Biochemist: What is the target, and where does the binder sit? I have two sequences.
Target: MSKETISQYIQLLEKSFVIFRLPPFSRNLRNELSKLRKIYFIDLGIRNALIKNFNPLNLRTDVEAPWENFLIIERMKNNMTGDRYVNSYFWRTHQQQELDYLEEADGRLIAYEFKWRSGTWRPPKAFSAAYPGSSSALIHQENYFEFLELYD
Starting binder: DEDEEIEELLERMLERQIEFAEEGNTEKANQVIALMVYIVAQESGDEIALLPGPNVSFEEVRKIVDEVIN

Here is the predicted structure of the unmutated complex.
Amino acid sequence: MSKETISQYIQLLEKSFVIFRLPPFSRNLRNELSKLRKIYFIDLGIRNALIKNFNPLNLRTDVEAPWENFLIIERMKNNMTGDRYVNSYFWRTHQQQELDYLEEADGRLIAYEFKWRSGTWRPPKAFSAAYPGSSSALIHQENYFEFLELYD
Amino acid sequence: DEDEEIEELLERMLERQIEFAEEGNTEKANQVIALMVYIVAQESGDEIALLPGPNVSFEEVRKIVDEVIN
């Protein structure tokens, strides 16, 4: 399939709010992934339909996967309706060091990791060295309300 | 030509998802949409985030598509 035809289908799916694509963040290191995009389903029901199609006996539930997808989707929706301009990314190196989600806004870079349970997490040392002014947070079931800006 | 085969399949899938949606068959419409995303991601070299299990061959995907749309 030609690159033009692929692009037309991707645009159709994005404009129909079926998917969005998270680009890779690459600025300071040559080993940073810079071309691949990550596709997220906006509707988790469509994602579940895909999983059901490929493995009808697969009852294995990975709480982390739906959790990360949910948090990223809801954060992206909130950022689109807010007054702030936010660029969103993932980060990965060819050595498979990875950050789930990054935001760049107002000269700030914030790295996020998503886990179901609370705990400790730090970004890869290579990331912290390349982006020393960055901040980071672990988002989990005890603090996600702040991340999604949900209030009483 | 595999490229032409994939393009023809996607065109038919697009038609069928619209027909399913117009008929009120949301379940089948969603199944087709999900399979379109998978095919397009494979063709673009993009990664579907958080998908369990690795590669499903195009041959396997084609069989699943045929079961859904025919």

Structural biologist: The target is a bacterial DUF4143 domain-containing protein, "DUF" marking a domain of unknown function. The binder is a 70-residue minibinder. Every structure and every verdict on binding here comes out of a model; nothing has been measured at the bench.

Biochemist: What does the site look like?

Structural biologist: It has three parts. The target's N-terminal helix offers I6, Y9, I10 and L13. Its strands offer I39, Y40 and F41, with the basic residues R21, R37 and R92 nearby. A second helix offers I46, L50, K52, N53 and F54. In the starting pose, the binder's helix 2 lies across much of this: V37 packs on L13, I19 and F41, and E27 forms a salt bridge with K52. In the loop after it, binder D46 pairs with R21, E47 pairs with R92, and A49 bonds backbone to backbone with I39.

Biochemist: Start with I6V plus S44V. I6 is on helix 1, near the target's M1, and S44 is near the end of helix 2, beside the target's I6 and I10. What do the edits do to the interaction?

Structural biologist: They are predicted to loosen it. V6 still only grazes M1. V44 gains packing on the target's I6 and I10, yet that doesn't help, and binder E47 loses its contact with L36. The contacts don't clearly explain the drop. The start remains the running best.

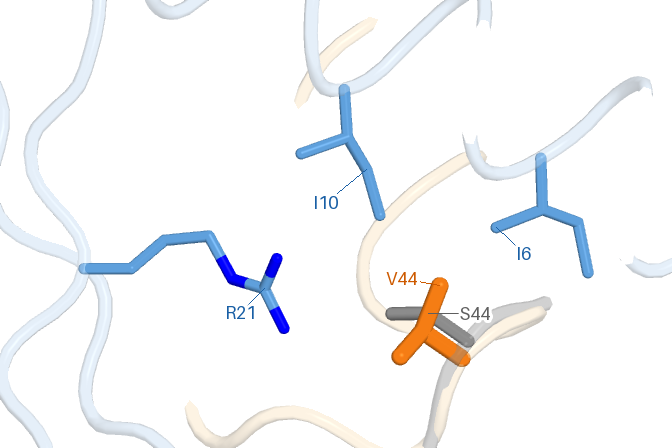
Close-up of S44V, with the old side chain gray, the new one orange, and the target's I6, I10 and R21 blue. In every panel, a dashed line is a polar contact in that particular model; a bond that most other predictions lack is treated as absent in the text.

Biochemist: Next, E11W plus L14Y, both on helix 1 by the target's Y9 and L12. Would this mutant bind less well than the running best?

Structural biologist: No, about as well, by prediction. W11 keeps the backbone hydrogen bond to Y9, and Y14 still packs on L12. The larger aromatic rings add no new contacts, which probably explains the tie. The start stays in place.

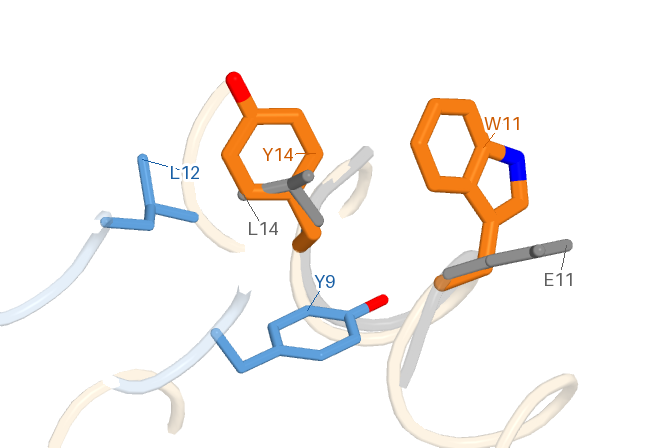
Close-up of L14Y and E11W, with the target's Y9 and L12.

Biochemist: Now E43D plus A49S. E43 is on helix 2 and hydrogen-bonds to the backbone of M1; A49 is in the loop, against the strand. Stronger, weaker or no change?

Structural biologist: Weaker, according to the model. D43 keeps its contacts with M1 and I6. S49 keeps the backbone pairing with I39 and the packing on Y40, and adds a backbone hydrogen bond to R47. Next door, though, binder L50 loses A65 and E68. That may contribute, but the edits can't be separated. The start is still the running best.

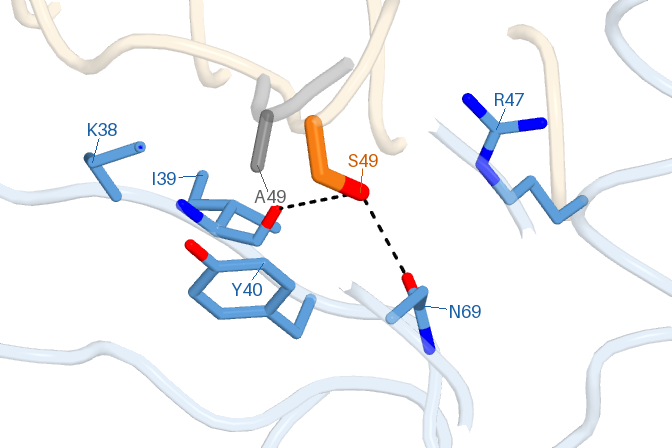
Close-up of A49S, with the target's K38, I39, Y40, R47 and N69.

Biochemist: S44E plus P54I, then. Position 44 is beside I6 and I10 again, and P54 is a loop residue with no steady contact. What happens to affinity?

Structural biologist: It is predicted to rise. E44 now packs on I6 and I10, and I54 reaches L59. Binder L50 also gains F41, R47 and P66. V44 touched the same two isoleucines without benefit, so packing alone isn't the answer at 44; a negative charge may suit a site with this many basic residues. P54I could share the credit. Both edits carry forward into the new running best.

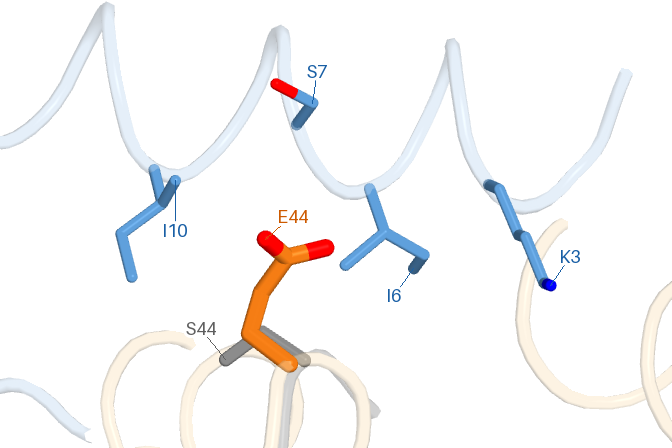
Close-up of S44E, with the target's K3, I6, S7 and I10.

Biochemist: On that background, D46V plus L51Q. D46 is the loop acid paired with R21, and L51 packs on the target's L50 and F54. What do they do to the interaction?

Structural biologist: The model has them loosening it. V46 still packs on R37 and I39 but loses the salt bridge with R21 and the hydrogen bond to the backbone of R37. Q51 leaves L50 and F54 for the backbone of R60 and for D62. A likely reason is that valine has no charge to offer an arginine, though L51Q may add to the loss. The running best is unchanged.

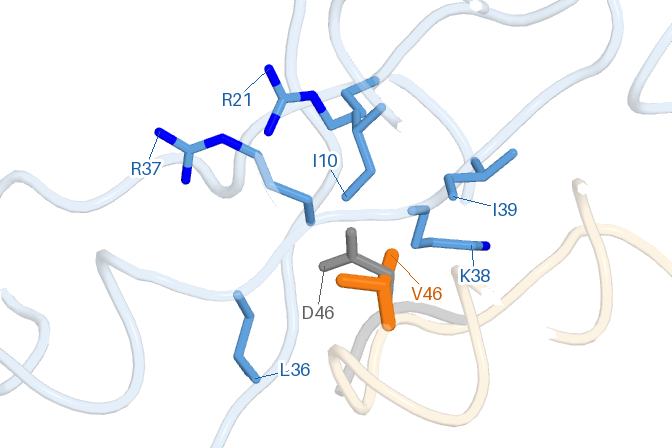
Close-up of D46V, with the target's I10, R21, L36, R37, K38 and I39.

Biochemist: P52V plus I64Q? P52 is in the loop against A65, and I64 is on helix 3, packed on F54 and L57. Would this one bind less well?

Structural biologist: Yes, far less well, in the prediction. V52 loses A65. Q64 gives up F54 and L57 for N53, with a hydrogen bond to its backbone. Binder Q31 also loses N53. Putting a polar side chain where a greasy one met F54 probably hurts, but P52V came along with it. Neither edit is kept.

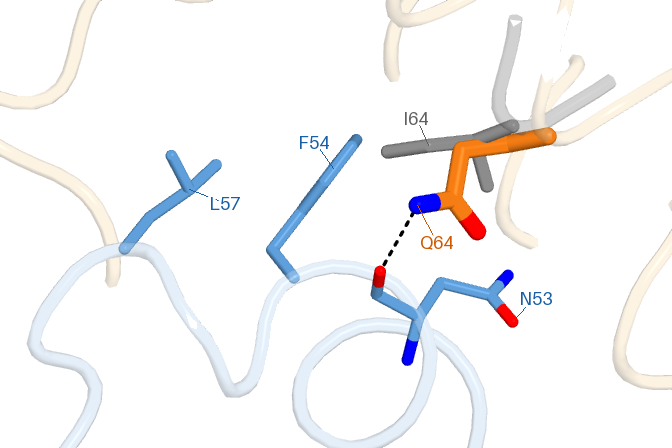
Close-up of I64Q, with the target's N53, F54 and L57.

Biochemist: N30D plus D46I. N30 is on helix 2, packed on G45 and I46, and D46 we know. Which bin?

Structural biologist: Weaker binder, and by a wide margin, as modelled. D30 keeps I46 but drops G45. I46 in the binder still packs on R37 and I39, without the salt bridge to R21 or the hydrogen bond to R37's backbone. As with valine, the lost charge is the likeliest cause, though N30D is not cleared. The running best stands.

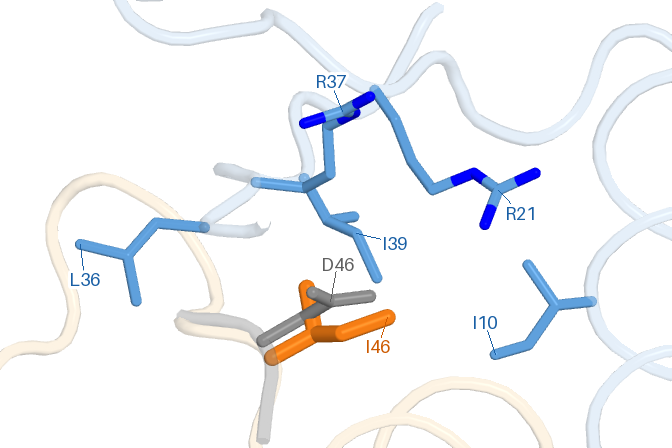
Close-up of D46I, with the target's I10, R21, L36, R37 and I39.

Biochemist: E43M plus A49K. In the running best, E43 packs on I6, and A49 pairs with I39 and packs on Y40. What is the effect on affinity?

Structural biologist: The predicted affinity falls. M43 still packs on I6. K49 gains a salt bridge with E68, packing on A65 and a backbone hydrogen bond to R47, but loses the pairing with I39 and the contact with Y40. Binder L50 also lets go of F41 and R47. The new salt bridge apparently doesn't repay those losses. Neither edit is carried forward.

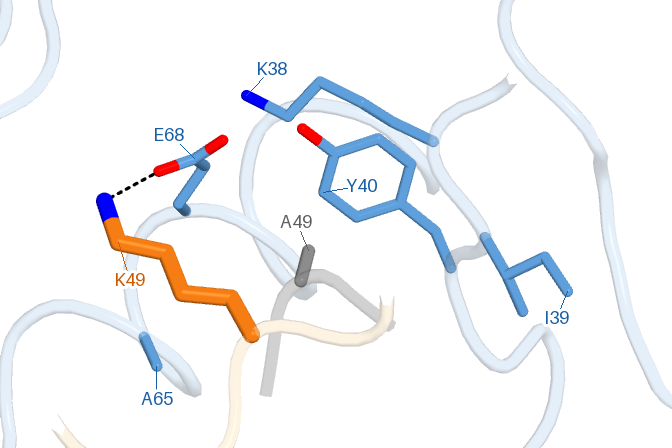
Close-up of A49K, with the target's K38, I39, Y40, A65 and E68.

Biochemist: L14T plus L50K? L14 has no steady contact now, while L50 is a loop residue among F41, R47, L50, P66 and N69 of the target. What changes in the interaction?

Structural biologist: It is expected to loosen. T14 merely brushes Y9. K50 forms salt bridges with E68 and D100 and packs on A65 and E68, but all five of the old contacts go. A charged chain seems a poor replacement for leucine in a largely nonpolar pocket. The running best holds its place.

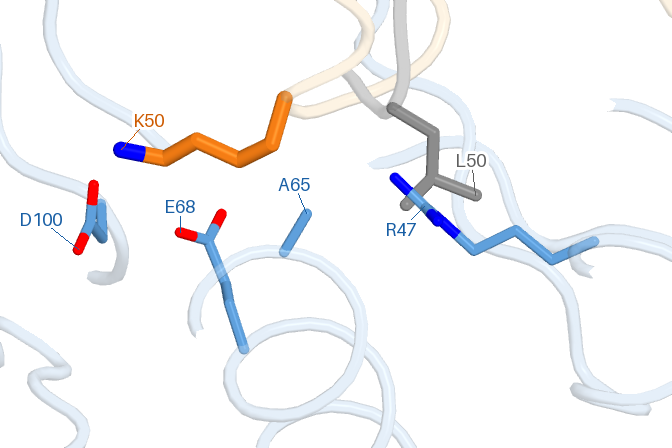
Close-up of L50K, with the old binder laid onto the new pose and the target's R47, A65, E68 and D100 shown.

Biochemist: N30F plus L35A, both on helix 2. N30 packs on G45 and I46, L35 on N53. Would the mutant bind less well?

Structural biologist: Yes, the model puts it far below the running best. F30 keeps both neighbors, while A35 is too short to hold N53. Binder L50 also loses F41, R47 and P66. The shortened side chain is a plausible cause, but F30 could be straining the fit, and nothing here separates them. Both are dropped.

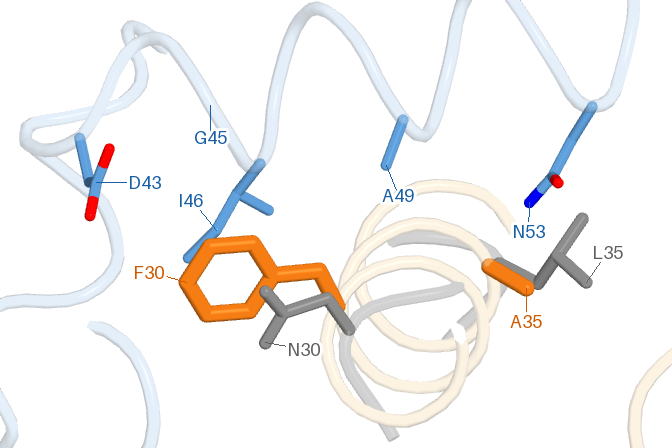
Close-up of N30F and L35A, with the target's D43, G45, I46, A49 and N53.

Biochemist: L10Y plus E47K. L10 packs on Y9 from helix 1. E47 pairs with R92, bonds through its backbone to R37 and I39, and packs on L36 and K38. Sort it.

Structural biologist: Weaker binder, by prediction. Y10 keeps Y9, but K47 has no steady contact left, and D46 loses its salt bridge with R21. The likely reason is repulsion: a positive side chain now faces a basic patch. The running best doesn't move.

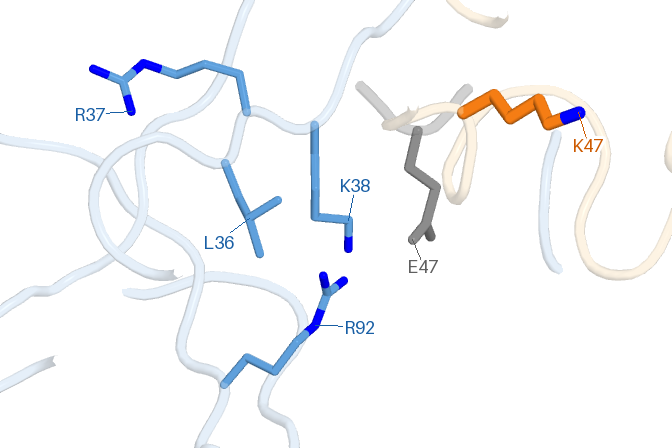
Close-up of E47K, with the target's L36, R37, K38 and R92.

Biochemist: V56L plus I64M. Both residues, one in the loop and one on helix 3, pack on F54 and L57. What happens to affinity?

Structural biologist: It goes up, in the model's estimate. L56 keeps F54 and L57, M64 packs on N53 and F54, and binder I54 now touches F54 too. Both replacements stay nonpolar, which fits this greasy patch, unlike the glutamine tried at 64. Which edit matters more is unknown. Both join S44E and P54I in the new running best.

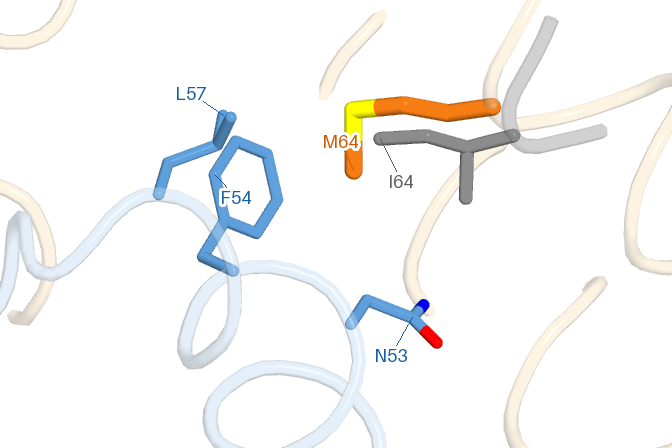
Close-up of I64M, with the target's N53, F54 and L57.

Biochemist: I18K plus A49V, from there. I18 is on helix 1 without a steady contact; A49 is at the strand. How does the interaction respond?

Structural biologist: Nothing notable; it is predicted to hold. K18 touches nothing steadily, as before. V49 keeps the pairing with I39 and adds packing on K38, A65 and E68 to that on Y40, with no visible gain. The running best stays.

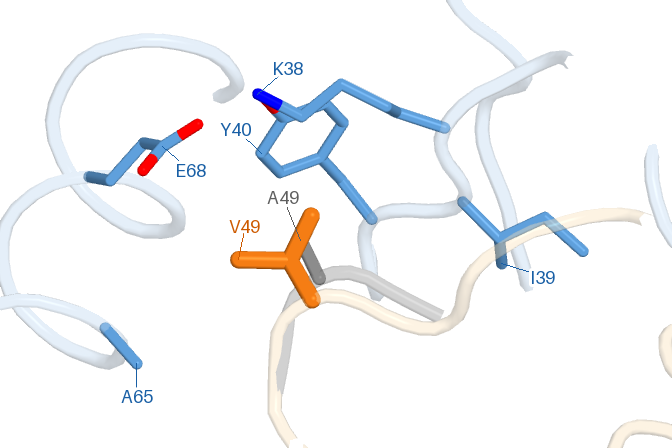
Close-up of A49V, with the target's K38, I39, Y40, A65 and E68.

Biochemist: D3L plus E11K, both on helix 1? D3 bonds backbone to backbone with M1, and E11 barely meets Y9. Would it bind less well?

Structural biologist: No, about as well, as computed. L3 loses M1, and K11 sits as loosely by Y9 as E11 did. This end of the helix seems to contribute little. No change is carried forward.

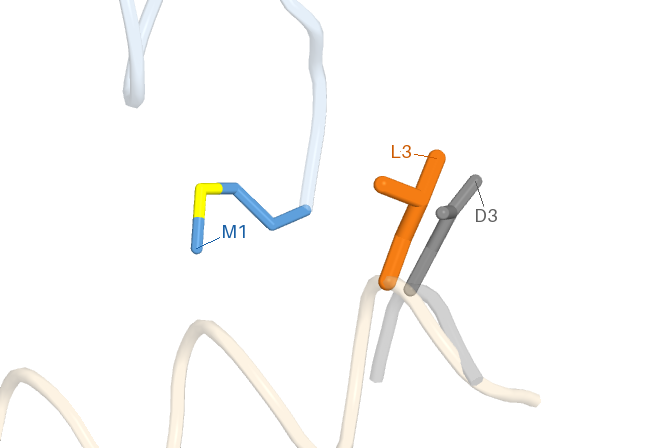
Close-up of D3L, with the target's M1.

Biochemist: E11K plus A49V, the two together?

Structural biologist: No change, says the prediction. K11 still only skims Y9, and V49 again keeps I39 while widening its packing. The extra contacts bring no detectable benefit. The running best is as it was.

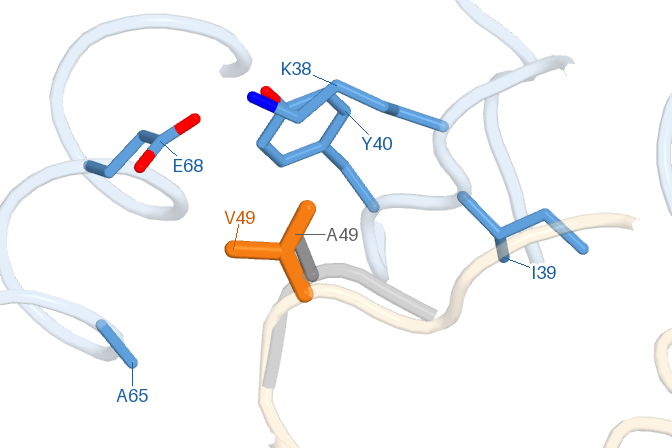
Close-up of A49V in the mutant that also carries E11K, with the target's K38, I39, Y40, A65 and E68.

Biochemist: E27K plus Q31N, on helix 2. E27 pairs with K52, and Q31 holds N53 through both backbone and side chain. What about affinity?

Structural biologist: Nothing meaningful; it is predicted to hold steady. K27 puts like charge near K52, and N31 keeps only the backbone hydrogen bond to N53. On paper that looks costly, and the contacts don't explain why it isn't. The running best remains.

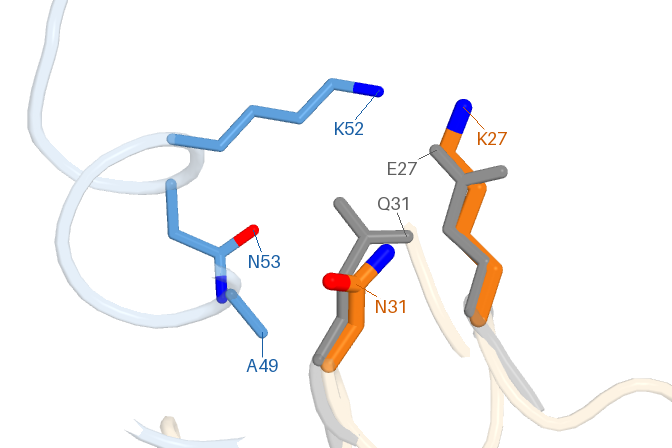
Close-up of Q31N and E27K, with the target's A49, K52 and N53.

Biochemist: Y38H plus D46L. Y38 packs on F54 from helix 2, and D46 now pairs with both R21 and R37. What becomes of the interaction?

Structural biologist: It loosens badly, in the model's view. H38 still packs on F54. L46 keeps its packing on R37 and I39 but loses both salt bridges and the hydrogen bond to R37's backbone. Losing the acid is again the likeliest reason, with Y38H a possible contributor. Neither edit is kept.

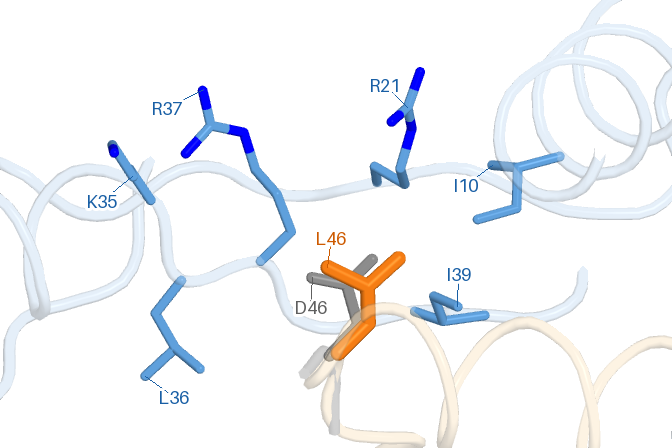
Close-up of D46L, with the target's I10, R21, K35, L36, R37 and I39.

Biochemist: So which design finishes on top?

Structural biologist: The start plus S44E, P54I, V56L and I64M, predicted to bind better than the start. In its final pose, E44 also forms a salt bridge with R37.
Final binder: DEDEEIEELLERMLERQIEFAEEGNTEKANQVIALMVYIVAQEEGDEIALLPGINLSFEEVRKMVDEVIN

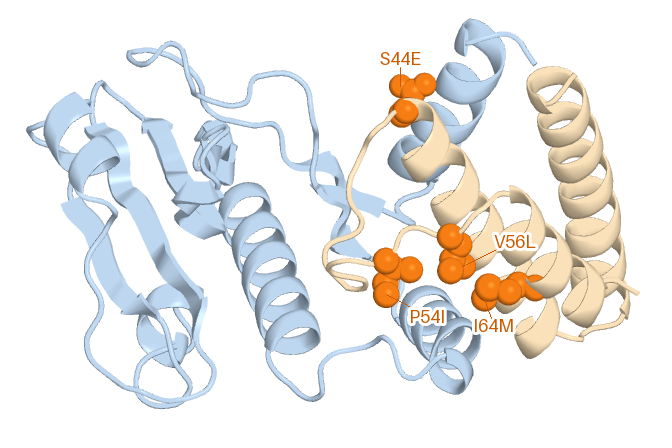
The whole final complex, target pale blue and binder pale orange, with the side chains that differ from the start as orange spheres.

Biochemist: What does this target want from a binder?

Structural biologist: The predictions favor acids facing the basic patch. Keep D46 by R21 and R37: valine, isoleucine and leucine there all came with losses, each alongside another edit. Keep E47 by R92, since lysine came with a loss, and glutamate at 44 looks better than valine.

Biochemist: And the nonpolar side?

Structural biologist: Around F54 and L57, favor nonpolar side chains at 54, 56 and 64, and avoid a polar one at 64. Keep leucine at 50, where lysine looked poor. At 49, a small or modest nonpolar residue that preserves the pairing with I39 seems best: valine matched alanine, while serine and lysine appeared in weaker mutants. Leave N30 and L35 alone for now, since their edits fared badly but were never isolated.

Biochemist: Where is there freedom?

Structural biologist: Positions 3, 11 and 18 tolerate change in the model, and so, more surprisingly, do 27 and 31. New contacts alone are a poor guide: several mutants gained some and were still predicted to bind no better, or worse.